Biochemist: The target is a TPM domain-containing protein from Membranihabitans, possibly just one domain of it, and the binder is a 91-residue minibinder.

Target sequence: MKLSLISDYFSKEEKQAVVDAIGQAEKQTSGEIRVYFERSTKKMTPMQRAYRAFRKLGMDKTEHQNGVLIYIAFGDRACAIIGDRGIHEKVGDHFWKEELEIMQTNFRRDEYVKGLQKTIQLVGEKLSYYFPYQRDDVNELDDEIYFDED

Starting binder: QVEKIPGPADDESMKEIYEKLKEKKGKLKIILYSDDDGDDDDDFEFFEFNIDLDNPAVVKQIKKAIKKSKNPKMKKQLKLLLELVEELRKQ

Backbone model:
């Protein structure tokens, strides 16, 4: 019966560690990195849910088309990483394979923050090669972490 | 590796798919997802196509998706995709 908030699983310090990791990665690239939590994939694949979240957050409407969403279905321990069209023009389908494996390995051990920090670091490094940071970059997206508590 | 174009099912995505199919000599991976602001999970649709204009199966795949879709806006865009693919296959 009772539904605890996904957000309550993480302390303020743990949430801040993920936010800080995003900030450090974004210093290397013009790409924007966001983390999205929800409870389950609801009979969809993690990839399908990730694109739904991507659309909901407006990530497909940014000027440079280089946003990356790290999607987590918390209850299912399932994840996906998707990027916008600007990224996929430059890279292939399997670009995020290593990062997905890192997340899955850490999620099996209930080490969500550690897995996210490492994944975010690697995503930022890969993005910096294709979309290096530019001093006049504008952050077009709101919060770094989204908790879809519904 | 075949270029992948994810995007909402809208006219802008169809224009890009058309241009990319011409550039990539008729081979393209596309992902189309529902273009609405609603939050109803049961209405969200997602279709993935590996388009190869030299493969006659591509027309059948798109027709199956049209029949399967329950979202009117998605159906409209899938029908446009079918028309685009059929036109390009004639060339």
């Amino acid at each position: 019966m009772k539904l605890s908030l996904i957000s309550d699983y993480f302390s303020k310090e743990e949430k801040q560690a993920v936010v800080d990791a995003i900030g450090q990665a974004e210093k290397q690239t013009s790409g924007e990195i966001r983390v999205y939590f929800e409870r389950s994939t609801k009979k969809m694949t993690p990839m399908q849910r990730a694109y739904r979240a991507f659309r909901k957050l407006g990530m497909d409407k940014t000027e440079h088309q280089n946003g990356v969403l790290i999607y987590i279905a918390f209850g299912d321990r399932a994840c996906a990483i998707i990027g916008d069209r600007g990224i996929h023009e430059k890279v292939g389908d399997h670009f995020w394979k290593e990062e997905l494996e890192i997340m899955q390995t850490n999620f099996r051990r209930d080490e969500y923050v550690k897995g996210l920090q490492k994944t975010i670091q690697l995503v930022g490094e890969k993005l910096s090669y294709y979309f290096p940071y530019q001093r006049d970059d504008v952050n077009e997206l709101d919060d770094e972490i989204y908790f879809d508590e519904d | 590796q075949v270029e992948k174009i994810p995007g909402p099912a809208d006219d802008e995505s169809m224009k890009e798919i058309y241009e990319k199919l011409k550039e990539k000599k008729g081979k393209l991976k596309i992902i189309l997802y529902s273009d609405d602001d609603g939050d109803d999970d049961d209405d969200f649709e997602f279709f993935e196509f590996n388009i190869d204009l030299d493969n006659p199966a591509v027309v059948k795949q798109i027709k199956k998706a049209i029949k399967k879709s329950k979202n009117p806006k998605m159906k409209k865009q899938l029908k446009l995709l079918l028309e685009l693919v059929e036109e390009l296959r004639k060339q």

Where do they meet?

Structural biologist: At a site formed largely by the target's helical residues Y51, R52, R55, R85, H88 and E89, with loops supplying D60 and D93. All structures and effects on binding here are computed predictions, not measurements.

Biochemist: What happens with the binder mutations E16Q and F46Q?

Structural biologist: They are predicted to destabilize the complex greatly. Helix residue E16 forms a salt bridge with target R85, and strand residue F46 rests against target Q48 and Y51. The variant has no reliable placement, and either loss could be responsible.

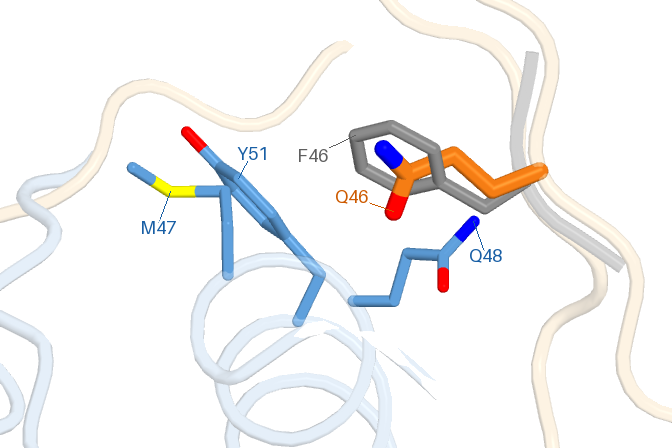
F46Q, overlaid on the earlier pose near M47, Q48 and Y51, with the old side chain gray, the new one orange and target residues blue. Dashes in these pictures mark polar contacts in a single prediction; only those that persist from model to model count as bonds in the text.

Biochemist: And F44T, in a loop?

Structural biologist: Predicted affinity falls sharply. F44 lies against target M44, Y51 and R52, and with threonine no dependable pose emerges. A small polar side chain probably cannot cover the same surface.

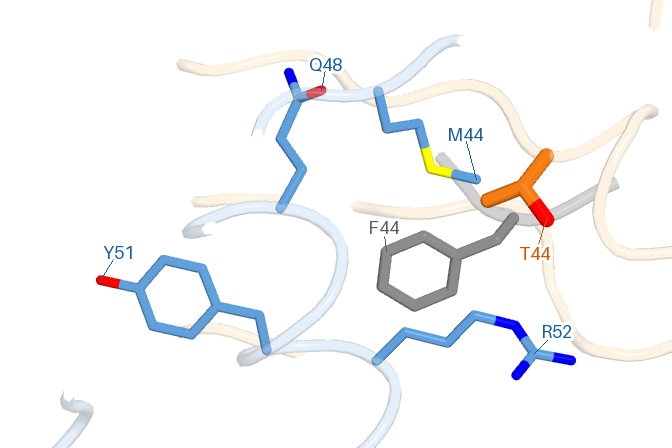
F44T beside target M44, Q48, Y51 and R52.

Biochemist: What about the loop mutation S34Y?

Structural biologist: It is a much poorer predicted binder. S34 only grazes target R55, yet tyrosine leaves the docking uncertain. Bulk may disturb the loop, but the contacts don't explain it.

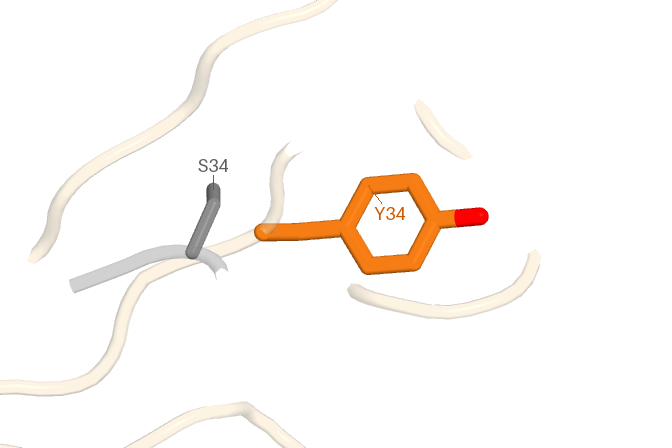
S34Y, with no target residue near enough to draw.

Biochemist: K4Y with I31Q, both in strands?

Structural biologist: The pair is predicted to weaken binding. K4 touches target H88 and pairs with D93, while I31 lies against Y51. No trustworthy pose remains to show which mutation matters.

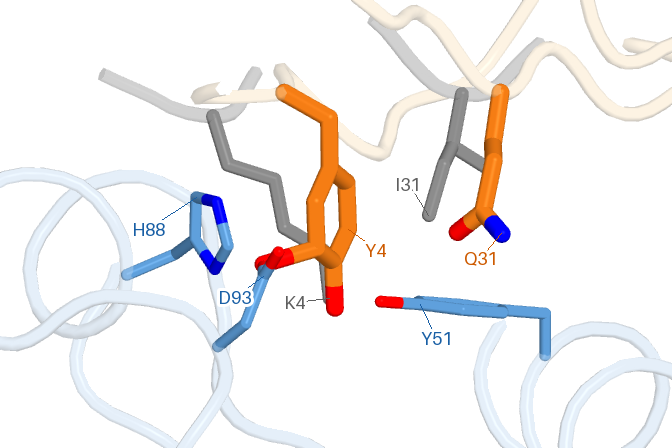
K4Y and I31Q with target Y51, H88 and D93.

Biochemist: And K4L alone?

Structural biologist: It is predicted to stabilize the complex, giving the best design so far. Leucine gives up the salt bridge to target D93 but sits against both H88 and D93, and binder D36 gains a backbone hydrogen bond to R55. Close packing apparently serves here better than charge.

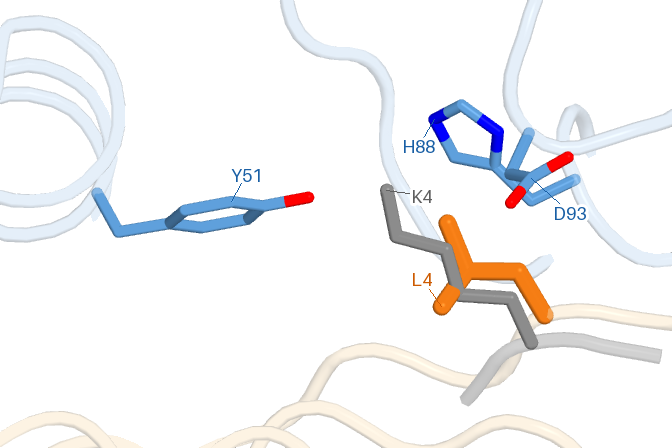
K4L near target Y51, H88 and D93.

Biochemist: What do Q1D, S13A and E16L do on top of that?

Structural biologist: Predicted affinity rises, and all three carry forward. Positions 1 and 13 make only glancing contact, before and after. L16 keeps touching target R85, losing the salt bridge but also a negative charge near E89, which may be a favorable trade. Binder P6 and S34 gain hydrogen bonds to R85 and R55, respectively.

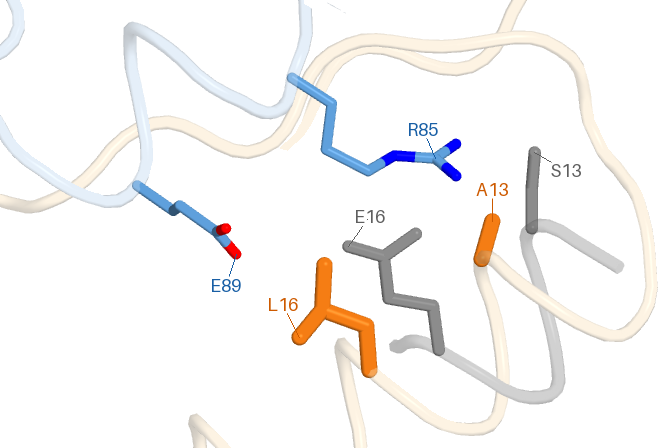
E16L and S13A with target R85 and E89.

Biochemist: What if D1Q restores the original residue?

Structural biologist: Predicted binding is essentially unchanged, so D1 stays. Aspartate brushes target D93 and H94, whereas glutamine hydrogen-bonds to the backbone of V91. That suggests the previous gain owes little to position 1.

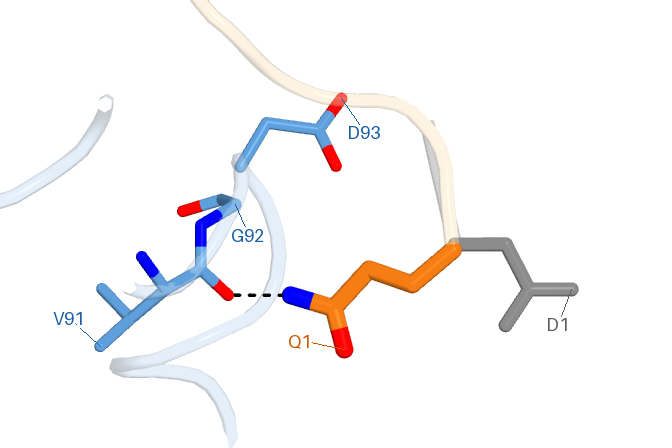
D1Q near target V91, G92 and D93.

Biochemist: How about V2R and D35Q, both in loops?

Structural biologist: Together they are predicted to strengthen binding, and both are kept. V2 hardly reaches the target, while R2 makes a backbone-to-backbone hydrogen bond with D93. D35 has no lasting contact, while Q35 bonds through its backbone to target R55, as binder residues 36, 38 and 39 lose backbone bonds. Both new bonds use main chain, so the side chains may act indirectly.

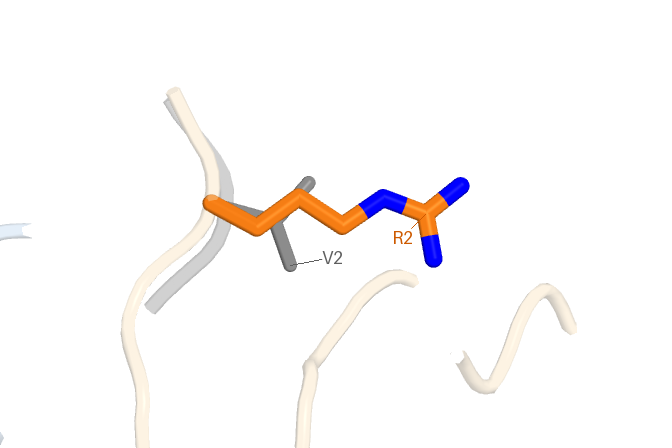
V2R, with no target residue close enough to show.

Biochemist: Then L4N and P6D, in the first strand?

Structural biologist: Predicted affinity drops steeply. N4 scarcely reaches target H88 and D93, where leucine sits snugly. D6 hydrogen-bonds to Y51 and H88 but loses proline's contacts with R85. Binder P8, D10 and E12 gain polar contacts, yet these apparently cannot offset the lost packing and R2's lost backbone bond.

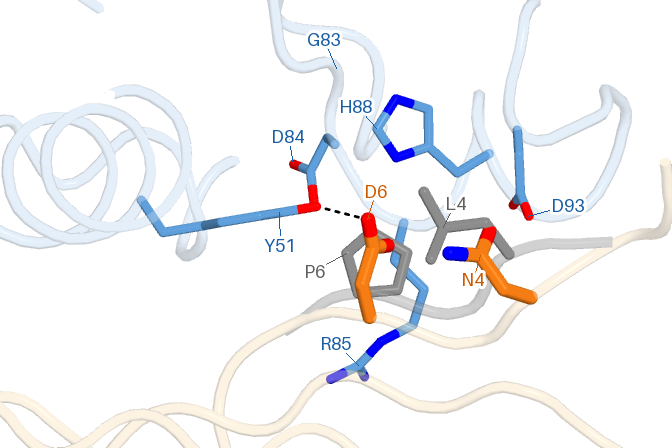
P6D and L4N among target Y51, R85, H88 and D93.

Biochemist: And P6Q with F44W?

Structural biologist: That makes a far poorer predicted binder. Q6 bonds to the backbone of target G83 but no longer rests against R85 or H88. W44 keeps Y51 and R52, trading R55 for M44 and Q48. Binder P8 and Y33 also stop packing against D60. The interface seems to shift, through either mutation or both.

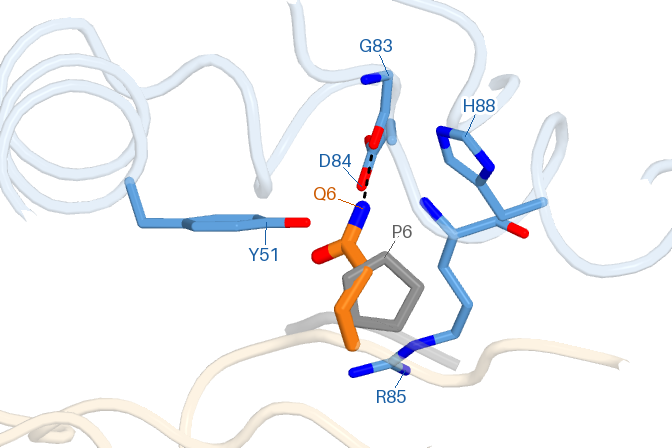
P6Q with target Y51, G83, R85 and H88.

Biochemist: What does the step with I5Q and F46Q give?

Structural biologist: A large predicted weakening of binding. I5 lies along target R85 and F46 against Q48 and Y51. With glutamines the binder has no clear placement, plausibly because both sites lose nonpolar surface.

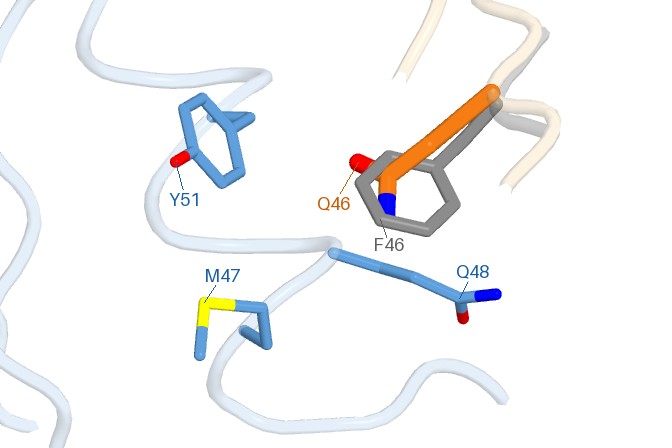
F46Q superimposed on the earlier pose, by target M47, Q48 and Y51.

Biochemist: A13D and L16E, in the first helix?

Structural biologist: They are predicted to destabilize the complex severely. A13 skims target R85 and L16 leans on it. Two acids might seem to suit arginine, but no reliable pose results. Repulsion from nearby E89 is one possible reason.

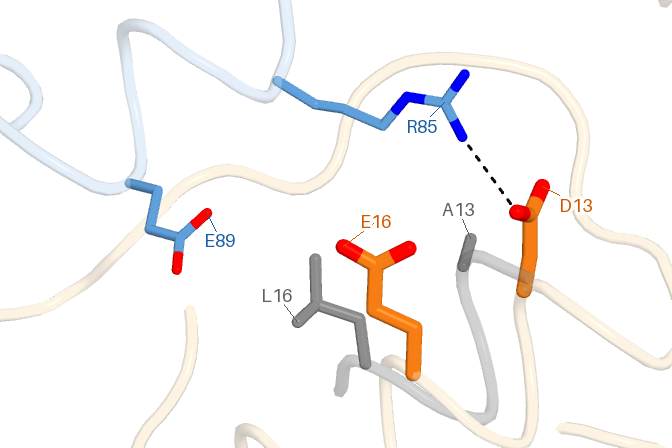
L16E and A13D near target R85 and E89.

Biochemist: S34V with F46E?

Structural biologist: Predicted affinity is much lower, and the pose is unresolved. Valine lacks the hydroxyl with which S34 bonds to target R55, and glutamate replaces the ring against Y51 with a charge. Each polar replacement of F46 fares badly, though always alongside another mutation.

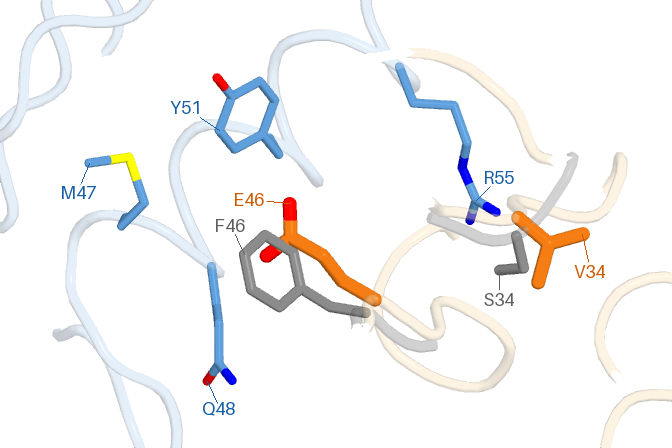
F46E and S34V laid over the earlier pose, with target M47, Q48, Y51 and R55.

Biochemist: What about R2Y and F44L?

Structural biologist: These are predicted to weaken binding greatly. R2 holds target D93 through its backbone, and F44 covers Y51, R52 and R55. The variant has no settled position. Leucine may be a poor substitute for a flat ring, though R2Y could contribute.

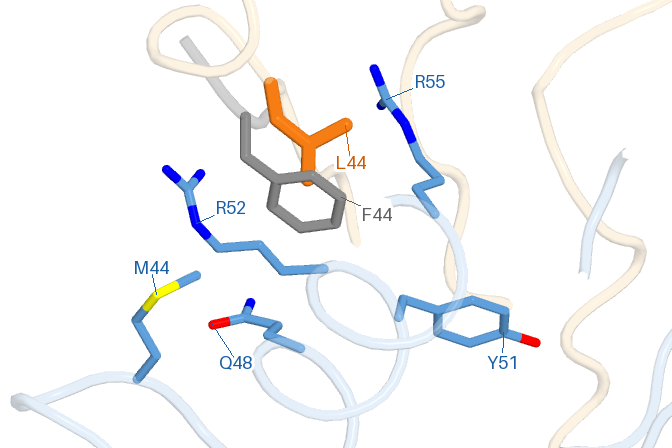
F44L beside target Y51, R52 and R55.

Biochemist: And K29N with I31K, in the second strand?

Structural biologist: This is a better predicted binder and becomes the best design so far. The salt bridge to target D93 moves from K29 to K31, while N29 hydrogen-bonds to D93. Lysine's long carbon chain retains isoleucine's contact with Y51 and adds M47, so it seems to offer both packing and charge. Binder P8 and D10 also engage R85, and E12 reaches Q65, though Q35 loses its bond to R55.

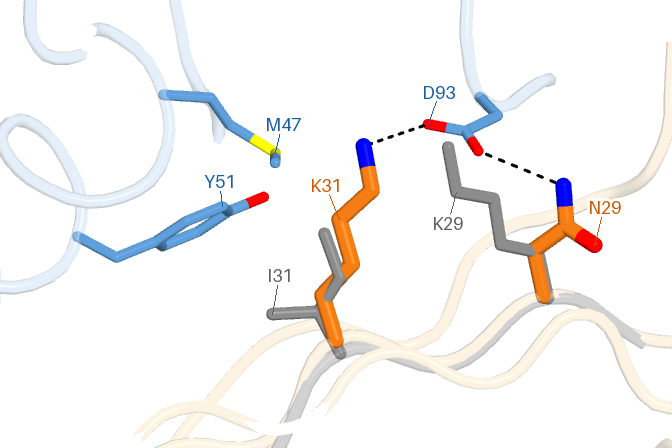
I31K and K29N with target M47, Y51 and D93.

Biochemist: What does K20E do in the first helix?

Structural biologist: Predicted affinity falls a long way. K20 donates a hydrogen bond to the backbone of target E89, while E20 makes no persistent contact, and binder D1 loses its hold too. Glutamate cannot donate that bond and is probably repelled by E89.

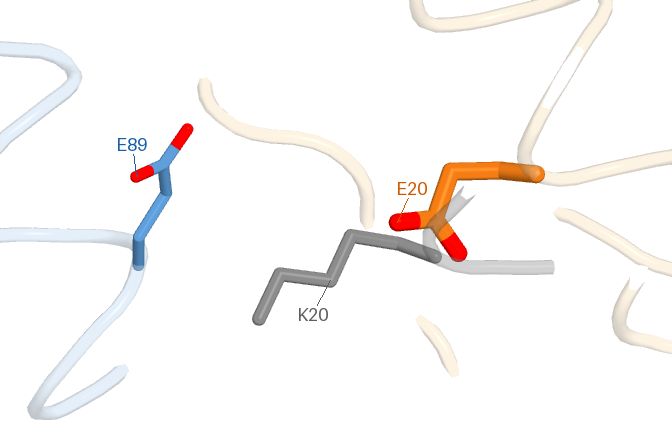
K20E near target E89.

Biochemist: And E3Y with Y33A?

Structural biologist: The predicted complex is strongly destabilized, with no credible pose. Loop residue E3 only skirts the target, whereas strand residue Y33 contacts Y51 and R55 and hydrogen-bonds to D60. Losing that ring and hydroxyl is the likelier cause, though it isn't isolated.

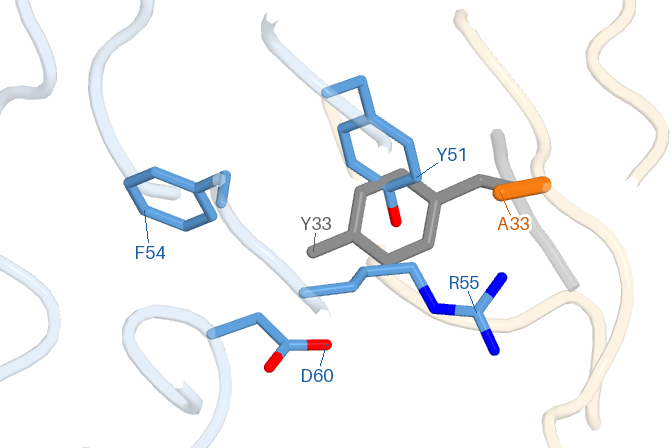
Y33A among target Y51, F54, R55 and D60.

Biochemist: Which design is best overall?

Structural biologist: The one carrying Q1D, V2R, K4L, S13A, E16L, K29N, I31K and D35Q. It is a far better predicted binder than the start, with a confidently modelled interface.

Final binder: DRELIPGPADDEAMKLIYEKLKEKKGKLNIKLYSQDDGDDDDDFEFFEFNIDLDNPAVVKQIKKAIKKSKNPKMKKQLKLLLELVEELRKQ

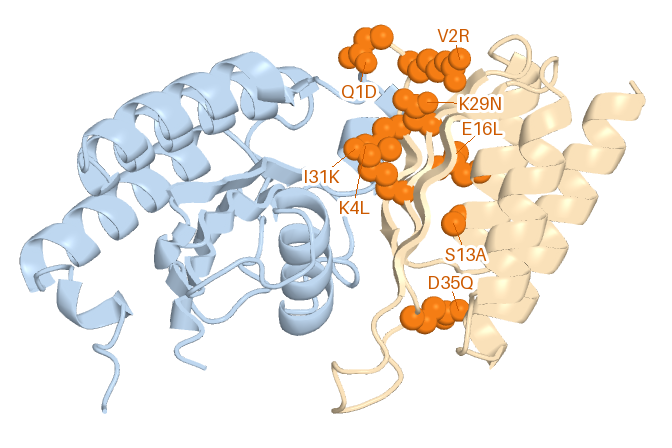
The final complex, with the target pale blue, the binder pale orange and side chains that differ from the start as orange spheres.

Biochemist: So what does this target want from a binder?

Structural biologist: The predictions favor aromatic binder residues Y33, F44 and F46 around target Y51, and nonpolar L4, I5, P6 and L16 along R85 and H88. They favor hydrogen-bond donors facing the acidic edge, with K20 at E89 and N29 and K31 at D93, plus small polar S34 at R55.

They disfavor threonine at 44, tyrosine at 34 and glutamate at 20. Polar replacements at 4, 5, 6 and 46, acids at 13 and 16, and alanine at 33 also look unfavorable, though that evidence comes from paired mutations. Added polar contacts are not enough where packing is lost.